Edits to a minibinder against a DUF2778 domain-containing protein

The target is a DUF2778 domain-containing protein from Hyphomicrobiales.

Target sequence: MPISGNGWELHIRRQGEQSRHGRKRTVGSYQVYHDGTAQAPLSGTSVETKGPGDNAVRGNGRCVEAGRYPLATQNGSHYVTLGYLVSSDPDQTPKPGLELLETGNRTEILVHPGHGFLASVGCINLTSALASGSTDIPFVDSRTRVIAVIDDLKSYCGSRFPHYNGHPIANSWVVIDDVPSGK

Starting binder sequence: GLSEEETSEIIMLNAMEGEHDEAVKYLEKFSDDQVERLIRHARRYGQYPALDFLERYYRRRRGLQ

This is the structural model for those sequences.
């Protein structure tokens, strides 16, 4: 699904799969847009679990369906949008995150920091380039990218950004495109 | 043979994807200390589907409720 060109949009283009020990991750690119204008520094590699995307069955081990998802500030014990700890130490919680809304029967689907080969089942991680399935997601880099995305969204929204976790964020989306079926 | 590190990665990946019977196959060969290290790793890096499974597995293995 292409971006609409309206609002704050985190565009994810799934590009393929990588494997390790017979397990798969979905690898793509991400790019932030403001009202259709690319914010070039806010780009990189996205990681999700295996496809095909499926919102119908809770706990199905799949990434979410391609689509356009409104965002909310996350109010969780492990991840929050406001008030995450400053320290990049992986032992420290809560960590930064953003919640996708309207994910059907899948709940707590987030953009959050990754680590290793696969850090979540259904969530989205942001990272630097992954040359192959043997390349780990570096936690500190992934965390920095999530924070940069949250900070940009706060700046875009200005005074309209929620004051509390657990609230919809006006005019903001994650937009996910599937890999085209080329065969 | 697989190294301890390779076996740990296999356990974690299977646990993350809900392939619990496959993960148990390898976990049965791990000591209590090795299982505890996996739990700490999953907690440290936010691998919560694996953490939830490993904690339940370990409690049952130790006879805890």
């Amino acid at each position: 699904m292409p971006i609409s060109g309206n609002g704050w949009e985190l565009h994810i283009r799934r590009q393929g799969e990588q494997s390790r020990h017979g397990r798969k991750r979905t690898v793509g690119s991400y790019q932030v847009y403001h009202d259709g204008t690319a914010q070039a520094p806010l780009s990189g590699t996205s990681v999700e679990t295996k496809g095909p995307g499926d919102n119908a069955v809770r706990g199905n081990g799949r990434c979410v369906e391609a689509g356009r998802y409104p965002l909310a500030t996350q109010n969780g014990s492990h991840y929050v949008t406001l008030g995450y700890l400053v320290s990049s130490d992986p032992d420290q919680t809560p960590k930064p995150g953003l919640e996708l809304l309207e994910t059907g029967n899948r709940t707590e689907i987030l953009v959050h920091p990754g680590h290793g080969f696969l850090a979540s089942v259904g969530c989205i991680n942001l990272t630097s380039a992954l040359a192959s399935g043997s390349t780990d997601i570096p936690f500190v880099d992934s965390r920095t990218r999530v924070i940069a995305v949250i900070d940009d969204l706060k700046s875009y929204c200005g005074s309209r950004f929620p004051h509390y976790n657990g609230h919809p964020i006006a005019n903001s989306w994650v937009v996910i495109d599937d890999v085209p079926s080329g065969k | 043979g697989l190294s301890e590190e390779e076996t740990s990665e296999i356990i974690m990946l299977n646990a993350m994807e809900g392939e619990h019977d496959e993960a148990v196959k390898y976990l049965e060969k791990f000591s209590d200390d090795q299982v505890e290290r996996l739990i700490r790793h999953a907690r440290r890096y936010g691998q919560y589907p694996a953490l939830d499974f490993l904690e339940r597995y370990y409690r049952r293995r130790r006879g805890l409720q």

Every structure and binding outcome here comes from computation, and none has been measured.

The first design is E9D+M16F. In the binder's first helix, Glu9 hydrogen bonds to target His21, and Met16 lies against target Ala119, Ser120 and Val121. With these edits, the binder is predicted to grip the target worse. It has no reliable placement, so its contacts cannot be read. A rigid ring may fit that loop less easily than flexible methionine, but the edits are not separated.

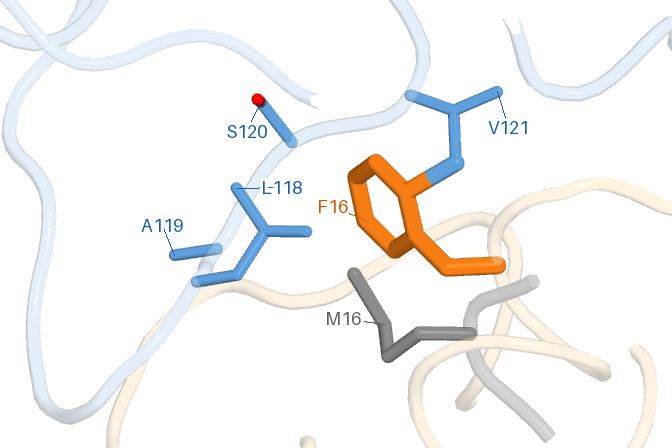
M16F near target Leu118, Ala119, Ser120 and Val121, with the old side chain gray, the new one orange and target residues blue. These views use one predicted model apiece and draw its polar contacts as dashes; the description keeps to bonds found in a majority of the models.

Next is E19W+R44H+Y48N. The binder's loop residue Glu19 touches target Arg23, Arg44 in helix 3 forms salt bridges with target Asp89 and Asp91, and Tyr48 in helix 4 meets target His78 and Tyr79. Predicted binding worsens greatly, and the pose is uncertain. Removing two complementary charges and an aromatic contact at once could explain this.

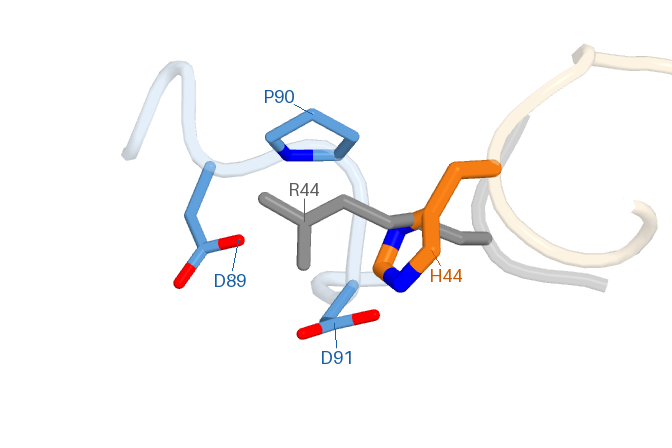
R44H, overlaid on the earlier pose, with target Asp89, Pro90 and Asp91.

E6F+M16A changes binder Glu6, which grazes target His21, and Met16, which covers the target loop at Ala119 to Val121. The result is a worse binder in the prediction, with no settled placement. Alanine probably leaves much of that loop uncovered, though Phe6 may share the cost.

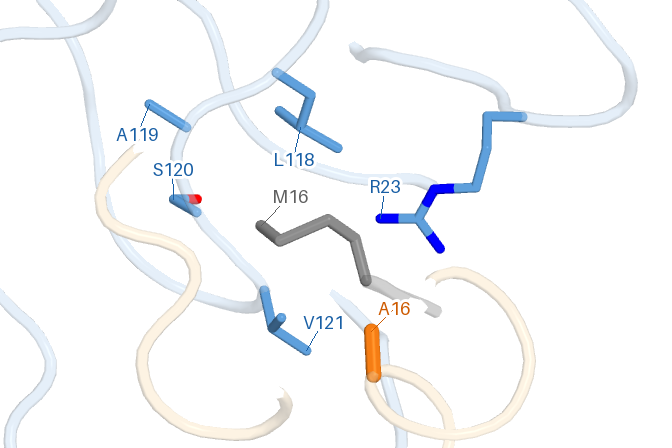
M16A with target Arg23, Leu118, Ala119, Ser120 and Val121.

I10K replaces a first-helix isoleucine that rests against target His21. Judged against the incumbent, still the starting binder, this variant's modelled hold is looser. No dependable pose emerges. Lysine likely makes a poorer nonpolar partner for the ring, and brings positive charge to a target segment already rich in arginine.

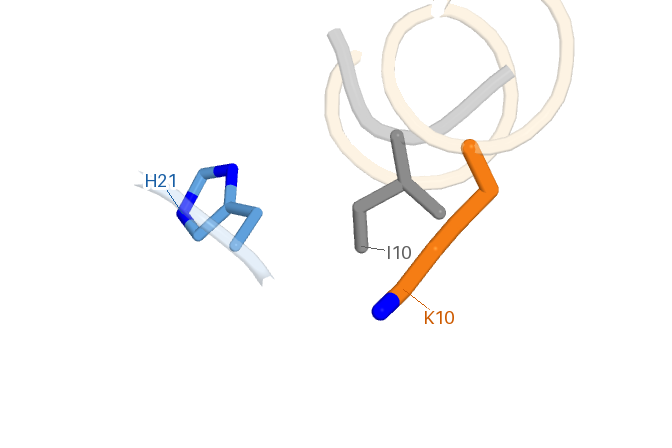
I10K beside target His21.

Q47H edits the binder loop between helices 3 and 4, where Gln47 hydrogen bonds to the backbone of target Leu118. The computed effect is strongly favorable for binding. His47 hydrogen bonds to the backbone of target His115 and lies against Ala119. The imidazole appears to suit this spot by offering both a polar atom and a flat packing surface. This design becomes the incumbent.

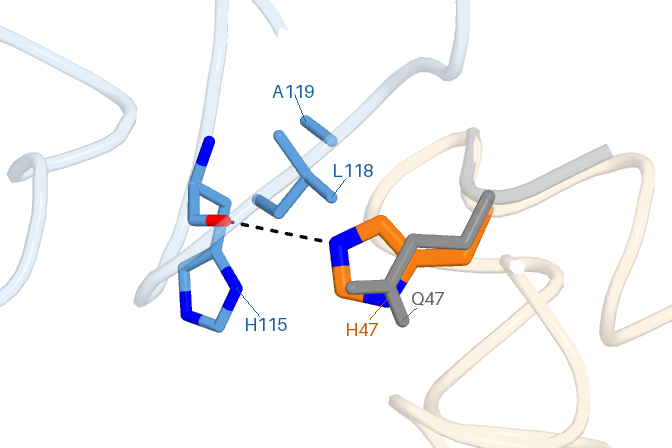
Q47H with target His115, Leu118 and Ala119.

E17D shortens a first-helix acid that leans on target Arg23 and pairs with target Lys50. With it, the binder is expected to grip about the same. Asp17 forms salt bridges with both residues, and binder Pro49 gains contact with target Val121. However, the hydrogen bonds from binder Asn14 to target Arg23 and from binder His47 to the target His115 backbone disappear. Gains and losses seem to cancel, and Glu17 stays.

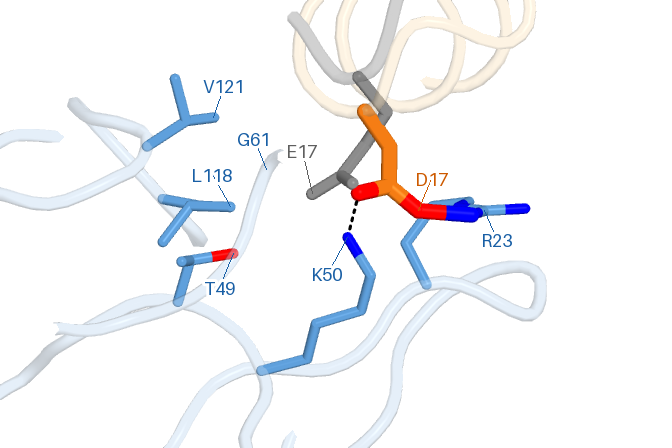
E17D with target Arg23, Thr49, Lys50, Leu118 and Val121.

In N14E+R43V, the binder's first-helix Asn14 hydrogen bonds to target Arg23, while Arg43 in helix 3 only brushes target Lys95. Binding worsens sharply in the model. Glu14 makes a salt bridge with Arg23, and Val43 skims target Pro90 and Lys95. Elsewhere, binder Arg44 loses its salt bridge to target Asp89, and binder His47 loses its backbone hydrogen bond. Valine, a poor helix former, may disturb that side of the interface, but either edit could be responsible.

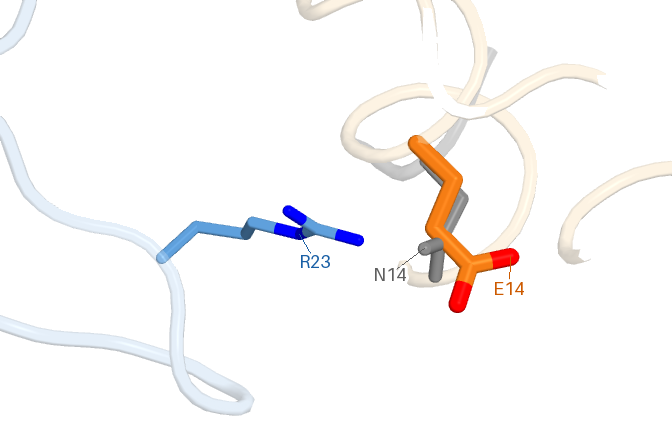
N14E beside target Arg23.

E9R reverses the charge of binder Glu9, which in the incumbent forms a salt bridge with target Arg20. The prediction is a much worse binder, without a trustworthy pose. Since the edit stands alone, the likely reading is simple: attraction to Arg20 has turned into repulsion.

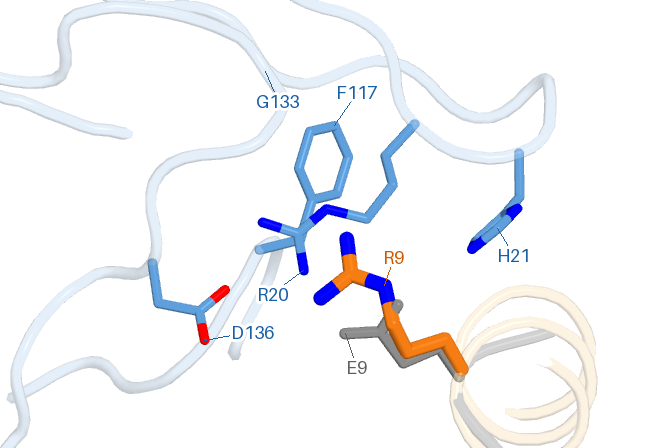
E9R, overlaid on the earlier pose, with target Arg20, His21 and Phe117.

E9D+E36R shortens that same partner of target Arg20 and changes binder Glu36 in helix 3, which has no lasting target contact. Against the incumbent, the predicted hold is firmer. Asp9 keeps the salt bridge and also rests on target His21, binder Glu19 settles against target Arg23, and Arg36 stays clear of the target. The shorter acid may fit more snugly, although an indirect effect of Arg36 is possible. The result also casts suspicion on Phe16 in the first design, albeit in a different background. Both edits join the incumbent.

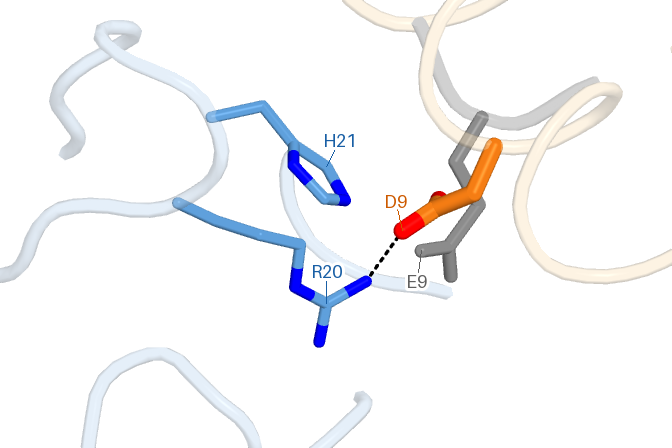
E9D with target Arg20 and His21.

D9S+R44H alters binder Asp9, the partner of target Arg20 and His21, and binder Arg44. That arginine now lies along target Pro90, pairs with Asp91 and hydrogen bonds through backbone to Lys95. The computed effect is strongly unfavorable, and the placement is unresolved. Serine and mostly neutral histidine would give up salt bridges on separate patches, a plausible combined cause.

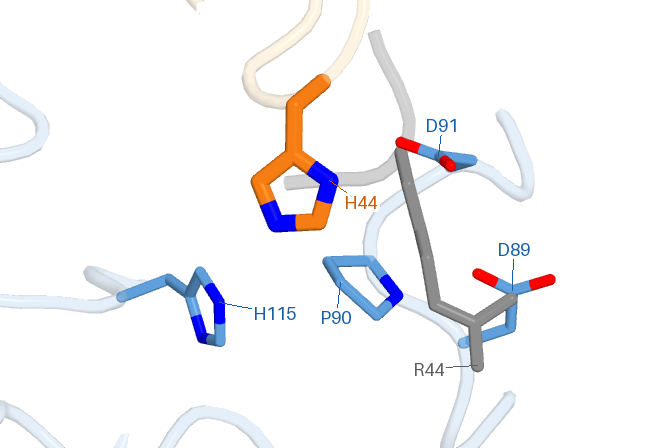
R44H with target Asp89, Pro90, Asp91 and His115.

E6K+E17K+H41R involves binder Glu6 and His41, which lightly touch target His21 and His115 respectively, and Glu17, which sits by target Arg23 and Lys50. With these edits, the binder is predicted to grip far worse. Its position is uncertain. All three add positive charge, and Lys17 is the natural suspect because it would face two basic residues.

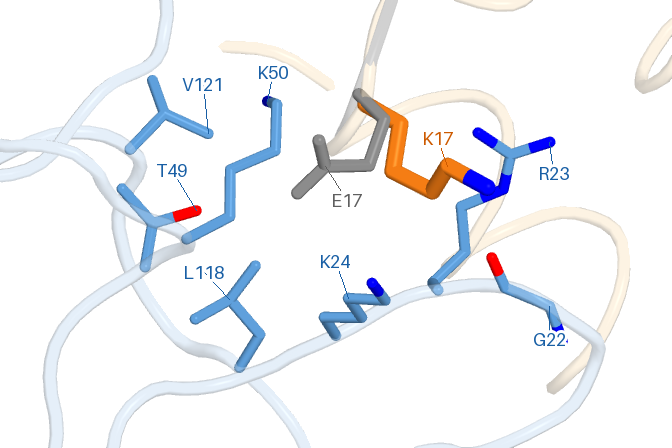
E17K, overlaid on the earlier pose, with target Arg23, Lys24, Thr49 and Lys50.

R44V+H47N+P49Y changes the binder's salt bridge to target Asp91, its histidine against target His115 and Ala119, and a helix 4 proline that just reaches target Val121. Modelled binding worsens by a wide margin. Val44 retains the packing and backbone hydrogen bond but has no salt bridge, and Asn47 makes only glancing contacts. Tyr49 lies against target Val121, and binder Met16 gains target Leu118. The added nonpolar contact apparently cannot make up for what positions 44 and 47 lose.

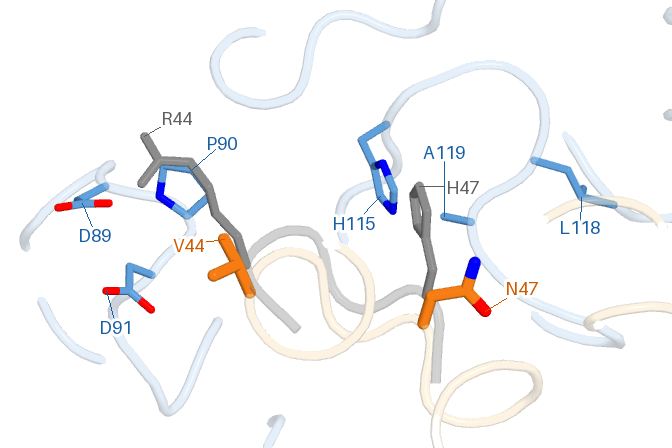
R44V+H47N with target Asp89, Pro90, Asp91, His115, Leu118 and Ala119.

N14Q+R44L+Y45I edits binder Asn14, now only grazing target Arg23, along with Arg44 at target Asp91 and Tyr45 in helix 3, which nestles against target Pro90, His115 and Phe139. The model gives a much worse binder that it cannot place reliably. Leucine cannot pair with an acid, and isoleucine probably cannot span the three rings that tyrosine reaches, though their shares are unknown.

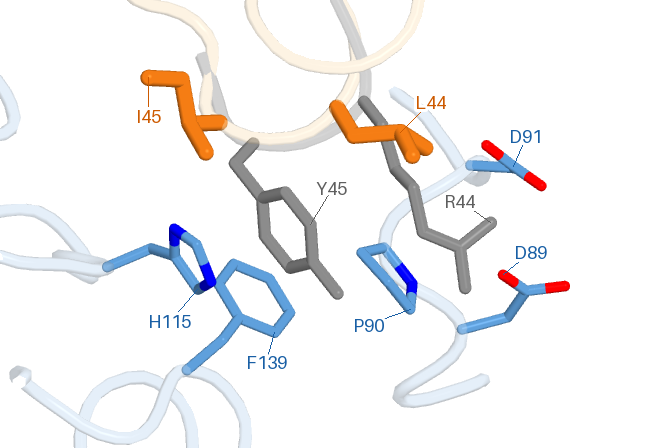
R44L+Y45I, overlaid on the earlier pose, with target Asp89, Pro90, Asp91, His115 and Phe139.

L13V+E17K+R44Y changes binder Leu13, which sits in the first helix among target Arg20, His21, Arg23 and Phe117, plus the binder's partners for target Lys50 and Asp91. Compared with the incumbent, the expected hold is far looser. No clear pose remains. Valine's shorter reach, a repelled lysine and the missing arginine charge could each contribute.

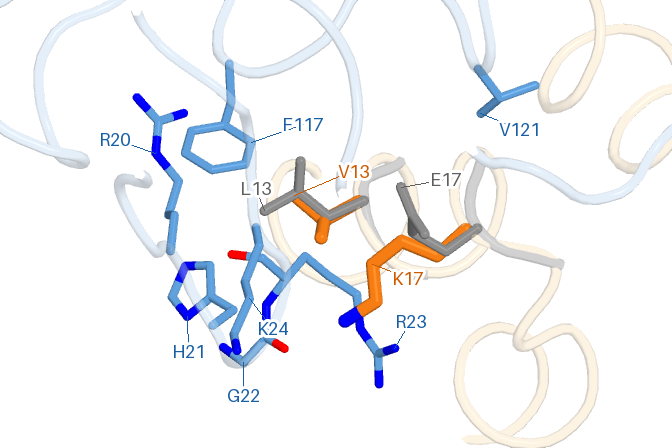
L13V+E17K, overlaid on the earlier pose, with target Arg20, His21, Arg23, Lys24 and Phe117.

E6M+E17Y+E19K replaces three binder acids: Glu6 at the edge of target His21, Glu17 at target Arg23 and Lys50, and Glu19 at Arg23. The predicted effect is heavily unfavorable, with the placement in doubt. Stripping negative charge from this basic patch and adding a lysine beside it is the likely cause.

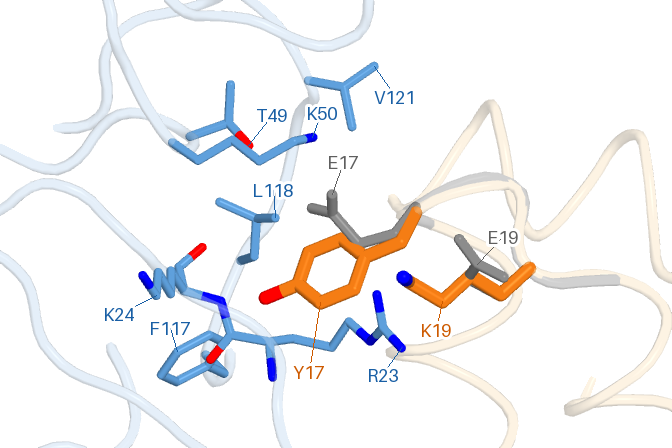
E17Y+E19K, overlaid on the earlier pose, with target Arg23, Lys24, Thr49 and Lys50.

N14D+E19D+G63R edits binder Asn14 and Glu19, which respectively brush and rest on target Arg23, and Gly63 in helix 4, which has no steady contact. With these edits, the binder grips better in the prediction. Asp14 and Asp19 both form salt bridges with Arg23, and binder Asp9 gains a hydrogen bond to target His21. Arg63 stays off the interface. Short acids may hold the arginine well, but none of the edits is isolated, and Glu14 made the same bridge in a design that fared poorly. All three enter the incumbent.

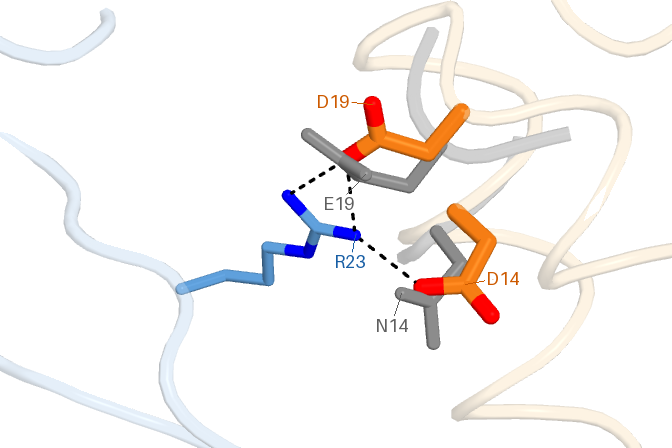
N14D+E19D beside target Arg23.

I10M+D14L+Y48L changes binder Ile10 against target His21, Asp14 paired with target Arg23, and Tyr48, which hydrogen bonds to target His78 and touches Tyr79. Computed binding worsens. Met10 keeps the His21 contact, but Leu14 hardly reaches Arg23, and Leu48 touches His78 without the hydrogen bond or the Tyr79 contact. Binder Glu17 picks up a salt bridge to Arg23, which seems too little to offset those losses.

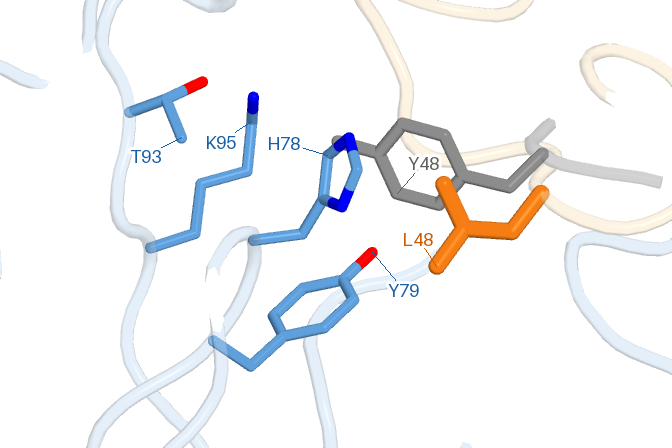
Y48L with target His78, Tyr79, Thr93 and Lys95.

The best design overall is therefore the starting binder with E9D+N14D+E19D+E36R+Q47H+G63R. It is predicted to bind far better than the start, and its interface is modelled with confidence. Here binder His47 hydrogen bonds to target His115 and the Leu118 backbone while resting on Ala119.

Final binder sequence: GLSEEETSDIIMLDAMEGDHDEAVKYLEKFSDDQVRRLIRHARRYGHYPALDFLERYYRRRRRLQ

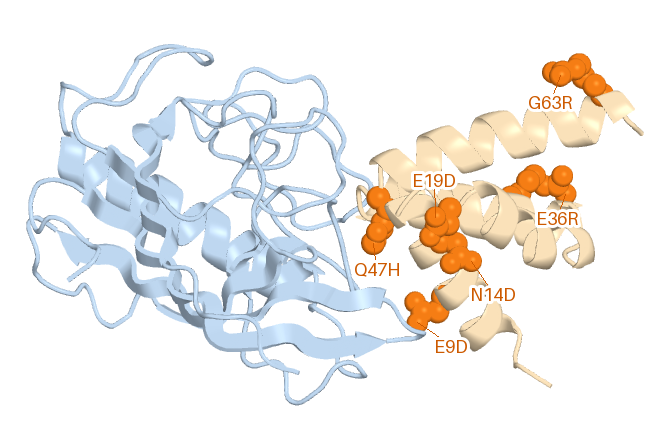
The final complex, with the target pale blue, the binder pale orange and the side chains that differ from the start as orange spheres.

The predictions favor a binder that presents acids to the target's basic patch: aspartate at 9 for Arg20 and His21, aspartates at 14 and 19 for Arg23, and either acid at 17 for Lys50. Nonpolar side chains accompany them, with binder Ile10 on target His21, Leu13 reaching target Phe117, and Met16 over target Ala119 and Ser120.

On the other side of the interface, the predictions favor histidine at binder position 47, the clearest gain from a single edit. They also favor keeping binder Arg44 for target Asp91, Tyr45 for target Pro90, His115 and Phe139, and Tyr48 for target His78 and Tyr79, although these were only changed alongside other edits. Binder Arg36 and Arg63 have no demonstrated role. The predictions argue against positive charge at binder positions 9 and 10, and probably at 17 and 19, and against trading the salt bridges and hydrogen bonds for nonpolar contact alone.